Engineer: The target is a putative Se/S carrier protein-like domain-containing protein from Oscillospiraceae, possibly just one domain of it: MNDAYLMISFENTHSAIQTERLLEPHFKVATMPTLRTVTQSCGISLRLAAEDYELARKMVAESGLSPEMYAIYLVDSNKNVLELSK

The starting binder is a nanobody: QVQLVESGGGLVQPGGSLRLSCAASGFTSPIQAMAWFRQAPGKEREGVSWLFTSGGSATYVDSVKDRFTISRHNANNTVYLQMNMLKPEDTAIYYCAAYVRDPSSPRGVSTGYWGQGTQVTVSS

Predicted complex (target, then binder):
């Protein structure tokens, strides 16, 4: 299976946990170690299916979390990382 | 210089099809992925589809899944977006993007370059 996935990284663990609680009722959300290709973030990221991007992005943006506190990435099976718009 | 040139936009009736093209030139680093974004009137630019050049994996947002297909020509840096079963809500300026490794970042996070866009209008 060659499917890409979303990784949402955070500046701190509190933001990651709060965002997990926000998204968990609506999506399959898993925690994952933040990929080493992403710097200046905490070591915990959220993984979602790539097709959840538009809805998950909207929910996080509307949650009041500062844009500076997180980033959204698309990750392929070879660990190539693309930063996506928030 | 780096250049992305979109083409293939136009006016089409609902249910119709269009094929967009994006030719990339002037890149000195390998392109890691190519993508399509769109911006509807009064809305923010949104991602539509991504194609990783290694492995050829494609990703789509839900609103276009099963209607749009992203592909590339093996012989050049040209990416296509085949758009079928077009709806009025697909009306937007469609932008091509190319992602390359940032030479100032050894971490592998790619940066994006953008074209000027091509208009797609779906109207009866």
């Amino acid at each position: 299976m060659n499917d890409a996935y979303l990784m949402i990284s955070f500046e701190n663990t509190h933001s990651a946990i709060q965002t997990e609680r926000l998204l968990e009722p609506h999506f399959k959300v898993a925690t994952m170690p933040t990929l080493r290709t992403v710097t200046q973030s905490c070591g915990i990221s959220l993984r979602l299916a790539a097709e959840d991007y538009e809805l998950a992005r909207k929910m996080v943006a509307e949650s009041g979390l500062s844009p500076e506190m997180y980033a959204i990435y698309l990750v392929d099976s070879n660990k190539n990382v693309l930063e996506l718009s928030k | 210089q780096v250049q992305l040139v979109e083409s293939g936009g136009g006016l089409v009736q609902p249910g119709g099809s269009l094929r967009l093209s994006c030719a990339a030139s002037g890149f000195t680093s390998p392109i890691q992925a190519m993508a399509w974004f769109r911006q509807a009137p009064g809305k923010e630019r949104e991602g539509v589809s991504w194609l990783f050049t290694s492995g050829g994996s494609a990703t789509y947002v839900d609103s276009v899944k099963d209607r749009f297909t992203i592909s590339r020509h093996n012989a050049n840096n040209t990416v296509y977006l085949q758009m079928n079963m077009l709806k009025p809500e697909d009306t937007a300026i469609y932008y091509c993007a190319a992602y390359v490794r940032d030479p100032s970042s050894p971490r592998g996070v790619s940066t994006g370059y953008w074209g000027q866009g091509t208009q797609v209008t779906v109207s009866s």

Where does it sit?

Analyst: Across a strand surface bearing target Tyr73, Leu74, Val81 and Leu82, beside a helix with Glu51, Glu54 and Arg57. The nanobody's CDR2 and CDR3 loops cover the strands, and its framework faces the helix. Numbering is sequential along each chain, with no antibody scheme. All structures and outcomes here are computed, so real binding may differ.

Engineer: What about p.Tyr99Val + p.Ser105Gly + p.Ser110Leu in CDR3?

Analyst: Tyr99 rests on target Leu82, Ser105 has no lasting contact, and Ser110 hydrogen-bonds to target Val81, backbone to backbone. The design scores far below the start, with no reliable placement on the target. Losing the aromatic ring or crowding the backbone pairing could be responsible.

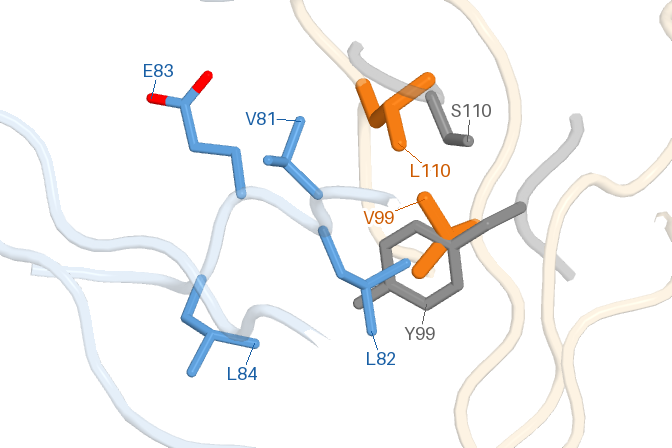
Substitutions p.Ser110Leu + p.Tyr99Val by target Val81, Leu82, Glu83 and Leu84, with old side chains gray, new ones orange and target residues blue. These views use one predicted model apiece and draw its polar contacts as dashes; the text goes by what most predictions agree on, which may be fewer bonds.

Engineer: How does p.Gly55Arg fare?

Analyst: Gly55, in CDR2, makes no steady contact. The calculation strongly disfavors arginine, leaving the binding mode uncertain. Lost contacts cannot explain that; perhaps the turn needs glycine's backbone freedom.

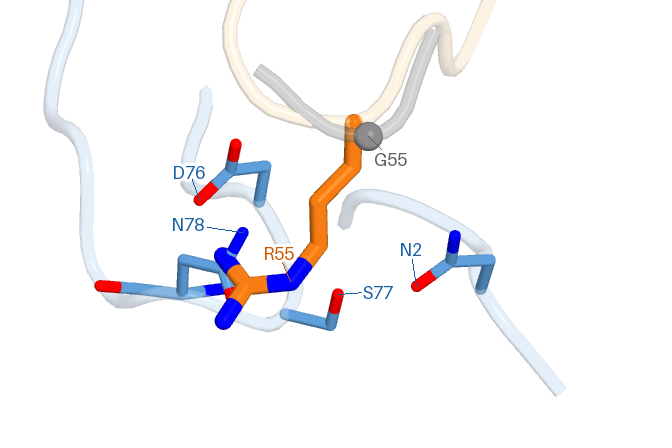
Substitution p.Gly55Arg, overlaid on the earlier pose, near target Asn2, Asp76, Ser77 and Asn78.

Engineer: And p.Gly56Asn, next door?

Analyst: Gly56 also lacks a steady partner. This substitution is predicted to be advantageous and becomes the running best. Asn56 stays off the target, but binder Ser110 gains a backbone hydrogen bond with target Glu83, while binder Thr59 leaves target Leu74. The benefit seems indirect, possibly through loop shape.

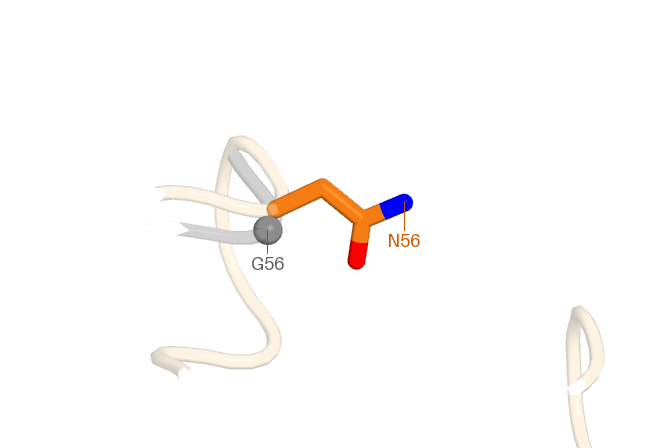
Substitution p.Gly56Asn, with no target residue close enough to draw.

Engineer: What does p.Ser110Asn do?

Analyst: Ser110 now pairs its backbone with target Val81 and Glu83. Asparagine scores far below the running best, and the complex is no longer clearly defined. Its larger side chain may disturb the strand-like geometry those bonds need.

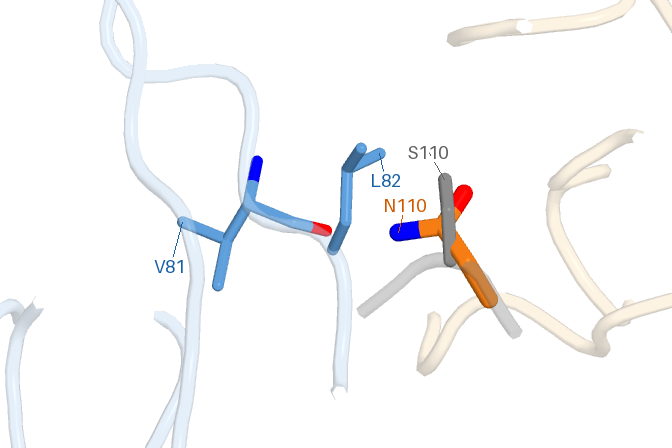
Substitution p.Ser110Asn, overlaid on the earlier pose, beside target Val81 and Leu82.

Engineer: Consider p.Met34Phe + p.Asn56Gly + p.Arg101Pro.

Analyst: Met34 in CDR1 and Asn56 have no regular target contact, and Arg101 in CDR3 only grazes target Asn80. The combination is predicted to be tolerated, about level with the running best, which stays. None of the new residues engages the target. Little contact is at stake, though opposing effects could be cancelling.

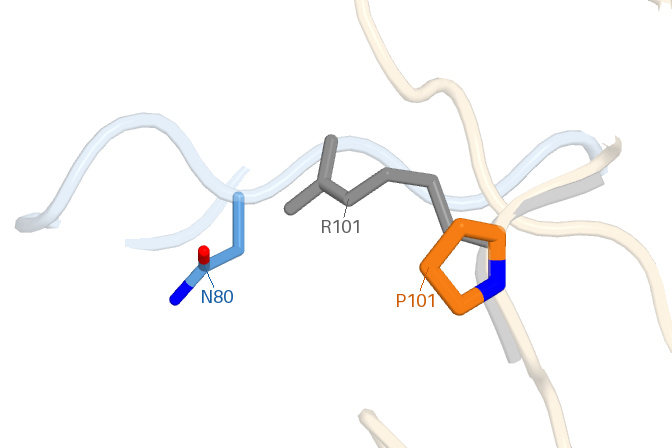
Substitution p.Arg101Pro near target Asn80.

Engineer: What happens with p.Ser57Val + p.Thr59Val + p.Ser105His?

Analyst: In CDR2, Ser57 lies against target Asp3 and Thr59 against target Asn2; Ser105 is free of the target. The calculation favors this design, and all three substitutions carry forward. Val57 keeps the Asp3 contact, Val59 settles on target Ala50, and His105 finds no partner. Replacing threonine's hydroxyl with a methyl plausibly suits the nonpolar alanine, but this design cannot apportion credit.

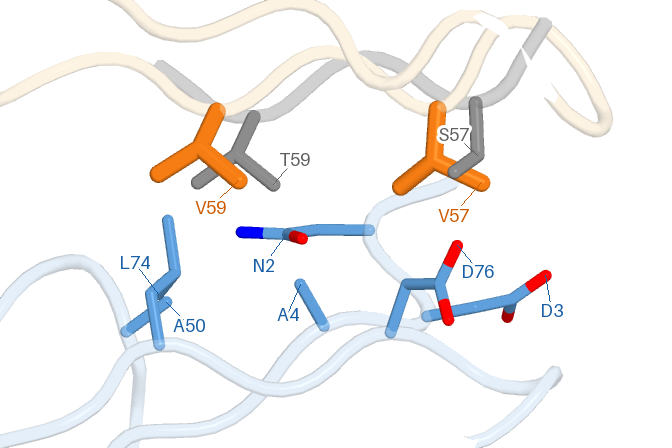
Substitutions p.Thr59Val + p.Ser57Val among target Asn2, Asp3, Ala4, Ala50, Leu74 and Asp76.

Engineer: And p.Val59Thr + p.Val109Gly + p.Thr111Ser?

Analyst: Val59 sits on target Ala50. In CDR3, Val109 nestles among target Thr37, Tyr73, Val81 and Glu83, and Thr111 brushes Glu83. The set is predicted to be severely damaging, with no dependable arrangement of the chains. Earlier designs accommodate Thr59, so stripping away Val109's well-surrounded side chain is the likelier cause.

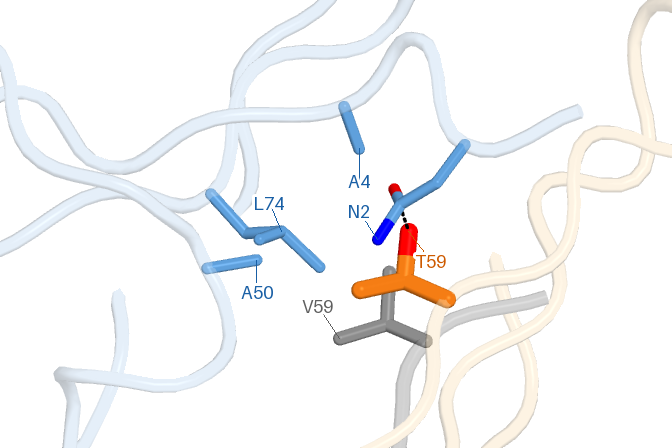
Substitution p.Val59Thr near target Asn2, Ala4, Ala50 and Leu74.

Engineer: How about p.Ala33Thr + p.Ser54His + p.Gly108Asn?

Analyst: Ala33 in CDR1 touches target Leu82, Ser54 in CDR2 hydrogen-bonds to target Asn78, and Gly108 in CDR3 skims target Thr37 and Val81. The design scores far below the running best and has no trustworthy placement. Three small residues grow at once, so crowding is plausible at any of them.

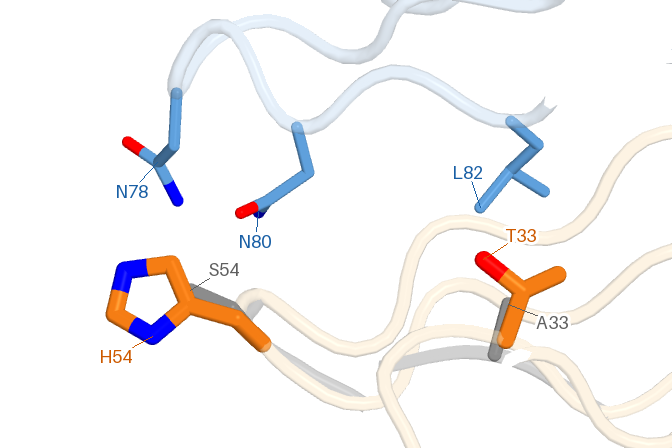
Substitutions p.Ser54His + p.Ala33Thr, overlaid on the earlier pose, by target Asn78, Asn80 and Leu82.

Engineer: What does p.Ser110Asn do in the present running best?

Analyst: Ser110 still pairs with the backbone of target Val81 and Glu83. Once more the calculation heavily disfavors asparagine and cannot settle on a complex. The same result in two backgrounds suggests a local constraint.

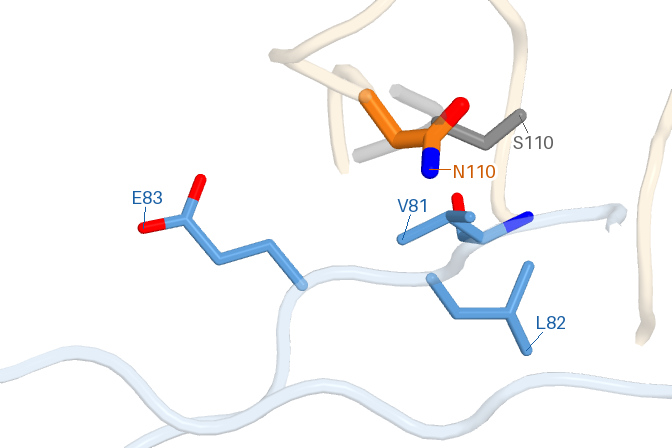
Substitution p.Ser110Asn, overlaid on the earlier pose, beside target Val81, Leu82 and Glu83.

Engineer: And combined, as p.Met34Phe + p.Ser110Asn?

Analyst: Met34 is off the interface, and Ser110 has the same backbone pairing. This scores below the running best, though less severely than Asn110 alone. Asn110 leans on target Leu82 and hydrogen-bonds to the Glu83 backbone, but the Val81 pairing is gone. Binder Arg107 trades target Thr37 for a salt bridge with Glu11, and binder Tyr99 loses target Leu84. Phe34 apparently softens the damage without touching the target, which the contacts do not explain.

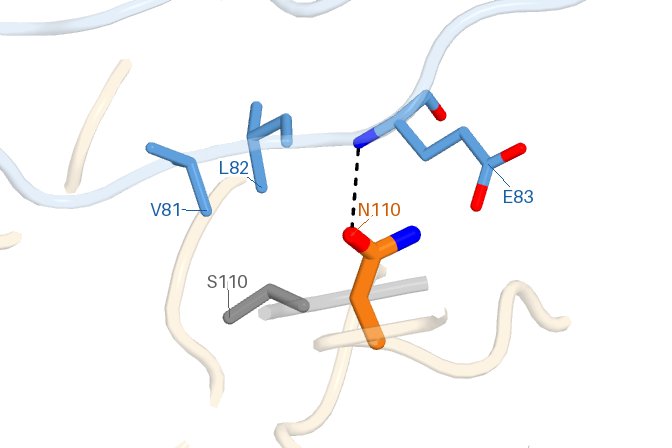
Substitution p.Ser110Asn beside target Val81, Leu82 and Glu83.

Engineer: What of p.Phe52His + p.Arg107Pro?

Analyst: Phe52, in CDR2, lies amid target Leu74, Asp76, Asn80 and Leu82. Arg107, in CDR3, contacts target Thr37 and the similarly charged Arg36. The pair is strongly disfavored by the calculation, and its docking is unresolved. Polar histidine may suit the leucines poorly, or proline may distort CDR3.

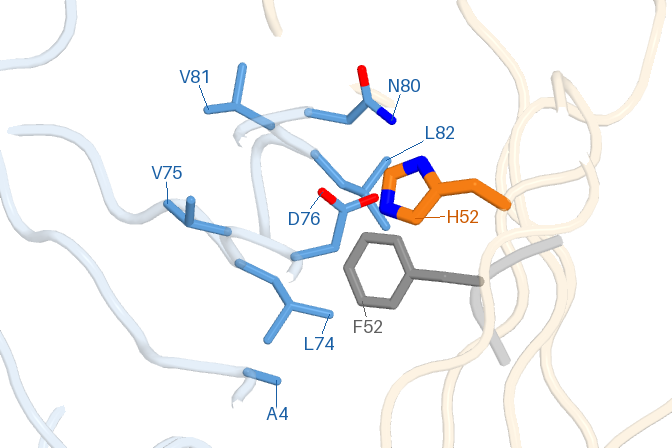
Substitution p.Phe52His among target Ala4, Leu74, Val75, Asp76, Asn80, Val81 and Leu82.

Engineer: How does p.Ser54Arg + p.Tyr99Arg compare?

Analyst: Ser54 bonds to target Asn78, and Tyr99 covers target Leu82 and Leu84. The design scores far below the running best, without a credible binding mode. Charge over the leucines, or bulk in place of serine's short hydrogen bond, could account for it.

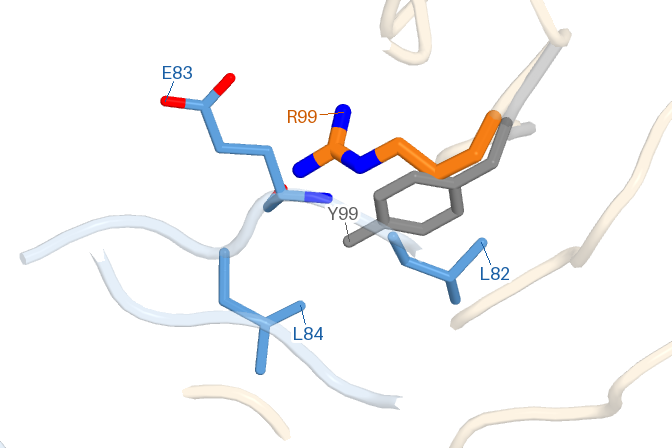
Substitution p.Tyr99Arg, overlaid on the earlier pose, by target Leu82, Glu83 and Leu84.

Engineer: And p.Gln32Lys?

Analyst: Gln32, in CDR1, just reaches target Asn80. Lysine is predicted to be tolerated, with no real change, and is not carried forward. It makes the same faint contact, suggesting that this edge position contributes little.

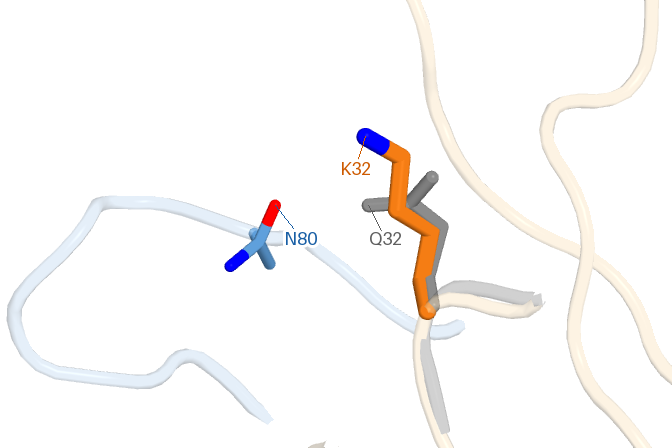
Substitution p.Gln32Lys near target Asn80.

Engineer: What about p.Val57Ser + p.Val59Thr?

Analyst: Val57 rests on target Asp3 and Val59 on target Ala50. Restoring the original residues is disfavored by the calculation. Ser57 hardly reaches Asp3, Thr59 returns to target Asn2, and binder Asp62 presses against target Glu51, bringing two negative charges together. Because His105 remains, this isolates the valines as a useful pair, probably through better packing, without separating them.

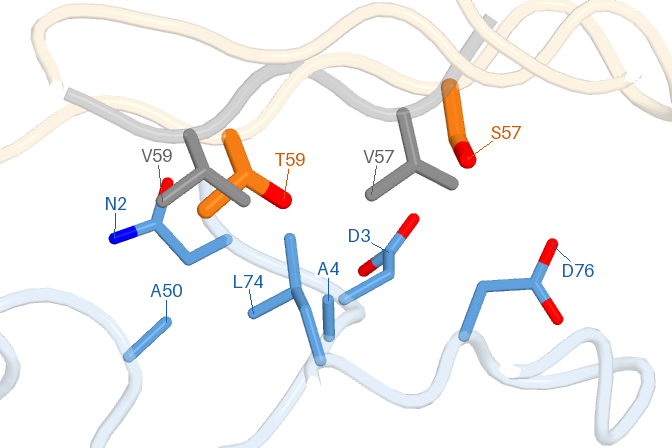
Substitutions p.Val59Thr + p.Val57Ser among target Asn2, Asp3, Ala4, Ala50, Leu74 and Asp76.

Engineer: What does p.Ser110Gly do?

Analyst: Ser110 makes its backbone bonds to target Val81 and Glu83. Glycine is predicted to be very damaging, leaving the nanobody's position in doubt. Bulk therefore cannot be the whole story here. Serine may be small enough to fit while holding the backbone steadier than glycine does.

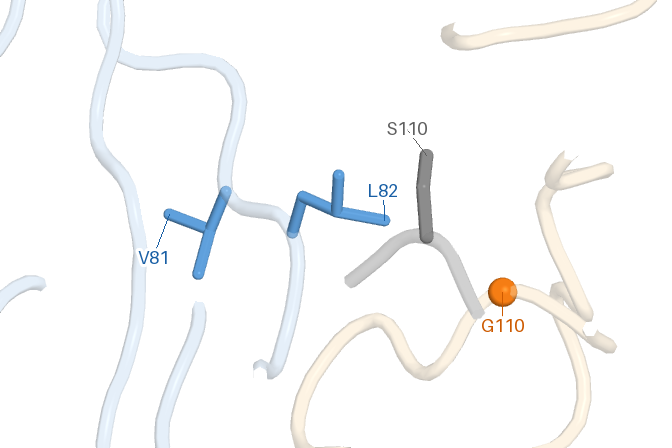
Substitution p.Ser110Gly beside target Val81 and Leu82.

Engineer: Consider p.Phe52Trp + p.Gly108Glu.

Analyst: Phe52 meets target Leu74, Asp76, Asn80 and Leu82, while Gly108 lightly touches target Thr37 and Val81. The result scores far below the running best, with no convincing complex. Tryptophan may overfill its site, or glutamate may not fit where glycine lies.

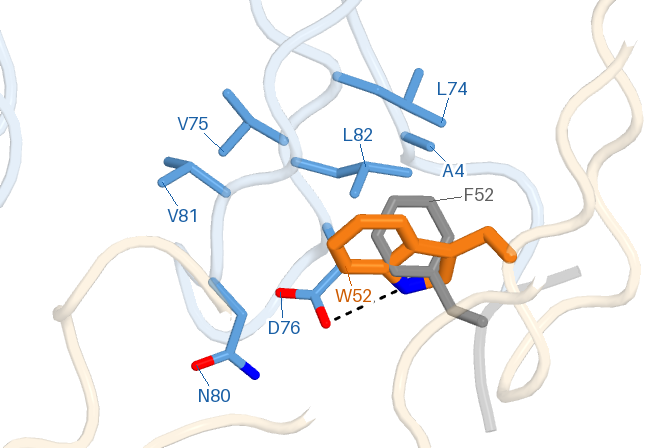
Substitution p.Phe52Trp among target Ala4, Leu74, Val75, Asp76, Asn80, Val81 and Leu82.

Engineer: And p.Phe52Tyr alone?

Analyst: It adds one hydroxyl to the ring between target Leu74, Asp76, Asn80 and Leu82. The calculation disfavors it by a wide margin and gives no firm placement. A snug site wanting a nonpolar ring would explain this, and would fit the histidine and tryptophan designs too.

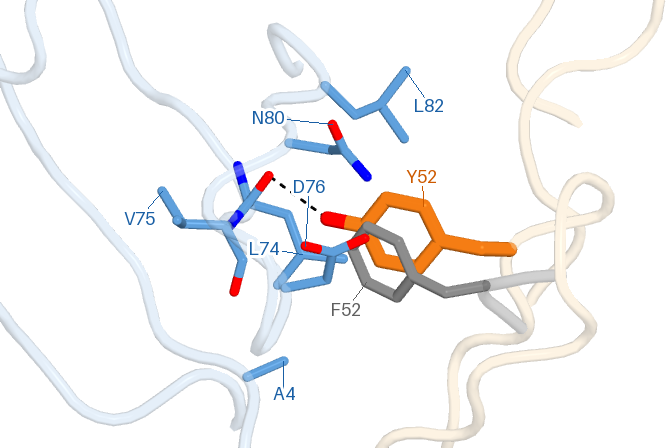
Substitution p.Phe52Tyr among target Ala4, Leu74, Val75, Asp76, Asn80 and Leu82.

Engineer: What happens with p.Arg107Gln + p.Thr111Lys?

Analyst: Arg107 lies against target Arg36 and Thr37, and Thr111 grazes target Glu83. This design scores above the running best and replaces it. Gln107 only brushes Thr37, Lys111 only brushes Glu83, and binder Arg101 gains a hydrogen bond to target Asn80. Relieving repulsion from Arg36 may help, as may a positive charge near Glu83, although no salt bridge appears. Neither substitution is isolated.

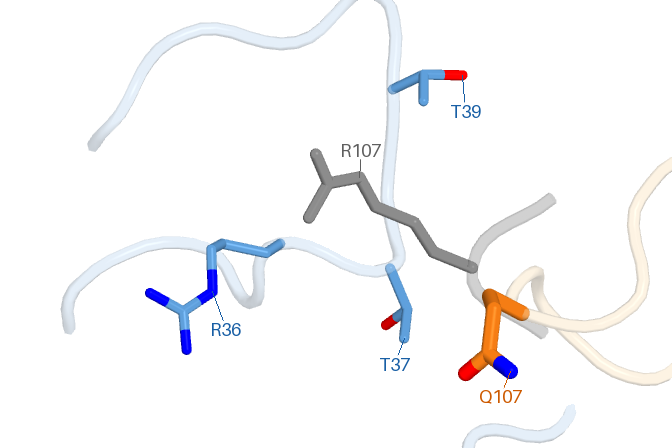
Substitution p.Arg107Gln near target Arg36, Thr37 and Thr39.

Engineer: How about p.Gln107Trp + p.Val109Ile + p.Ser110Asn?

Analyst: Gln107 skims target Thr37, and Val109 contacts target Tyr73, Val81 and Glu83. Ser110 pairs with Val81 and Glu83 and touches Leu82. The combination is predicted to be highly damaging, with no well-defined interface. Asn110 alone does comparable harm in earlier designs, so little can be inferred about the other two.

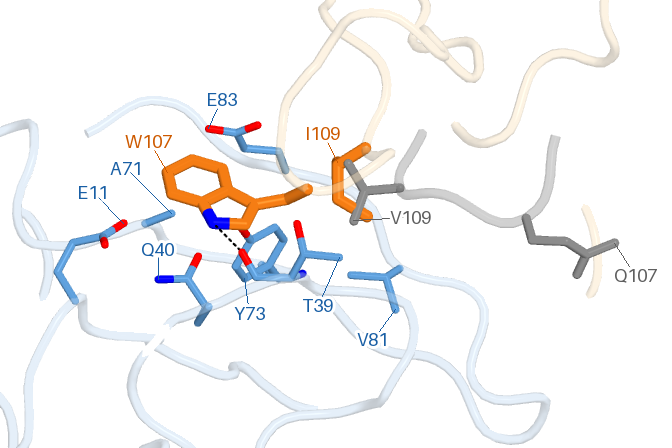
Substitutions p.Val109Ile + p.Gln107Trp near target Glu11, Thr39, Gln40, Ala71, Tyr73, Val81 and Glu83.

Engineer: Which design is best overall?

Analyst: The one carrying p.Gly56Asn + p.Ser57Val + p.Thr59Val + p.Ser105His + p.Arg107Gln + p.Thr111Lys. It scores far above the start, although its predicted interface is only moderately certain.

Its sequence is: QVQLVESGGGLVQPGGSLRLSCAASGFTSPIQAMAWFRQAPGKEREGVSWLFTSGNVAVYVDSVKDRFTISRHNANNTVYLQMNMLKPEDTAIYYCAAYVRDPSHPQGVSKGYWGQGTQVTVSS

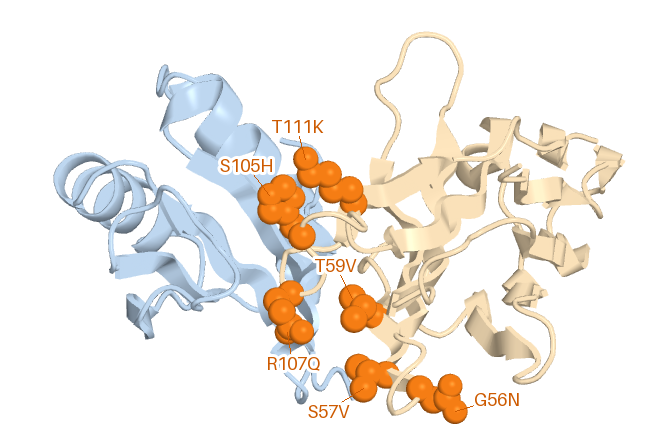
The final complex, with the target pale blue, the binder pale orange and side chains that differ from the start as orange spheres.

Engineer: So what does this target want from a binder?

Analyst: The predictions favor nonpolar cover for target Leu74, Leu82 and Leu84, supplied by binder Ala33, Trp50, Phe52 and Tyr99, with phenylalanine specifically at 52. They also favor backbone pairing with target Val81 and Glu83 through binder Ser110, beside the compact, hydrophobic Val109. Of these positions, only 52 and 110 are changed singly.

Around that core, the calculation prefers valines at binder 57 and 59 as a pair, asparagine at 56, and neutral Gln107 together with Lys111. Binder Ser54 and Arg101 hydrogen-bond to target Asn78 and Asn80. Framework Glu44 and Lys65 form salt bridges with target Arg57 and Glu51, though no substitution probes them.

The predictions argue against tyrosine at binder 52, asparagine or glycine at 110, and arginine in place of Gly55. Less certainly, they discourage enlarging Ala33, Ser54 or Gly108, removing Tyr99's ring or Val109's side chain, and placing like charges close together across the interface.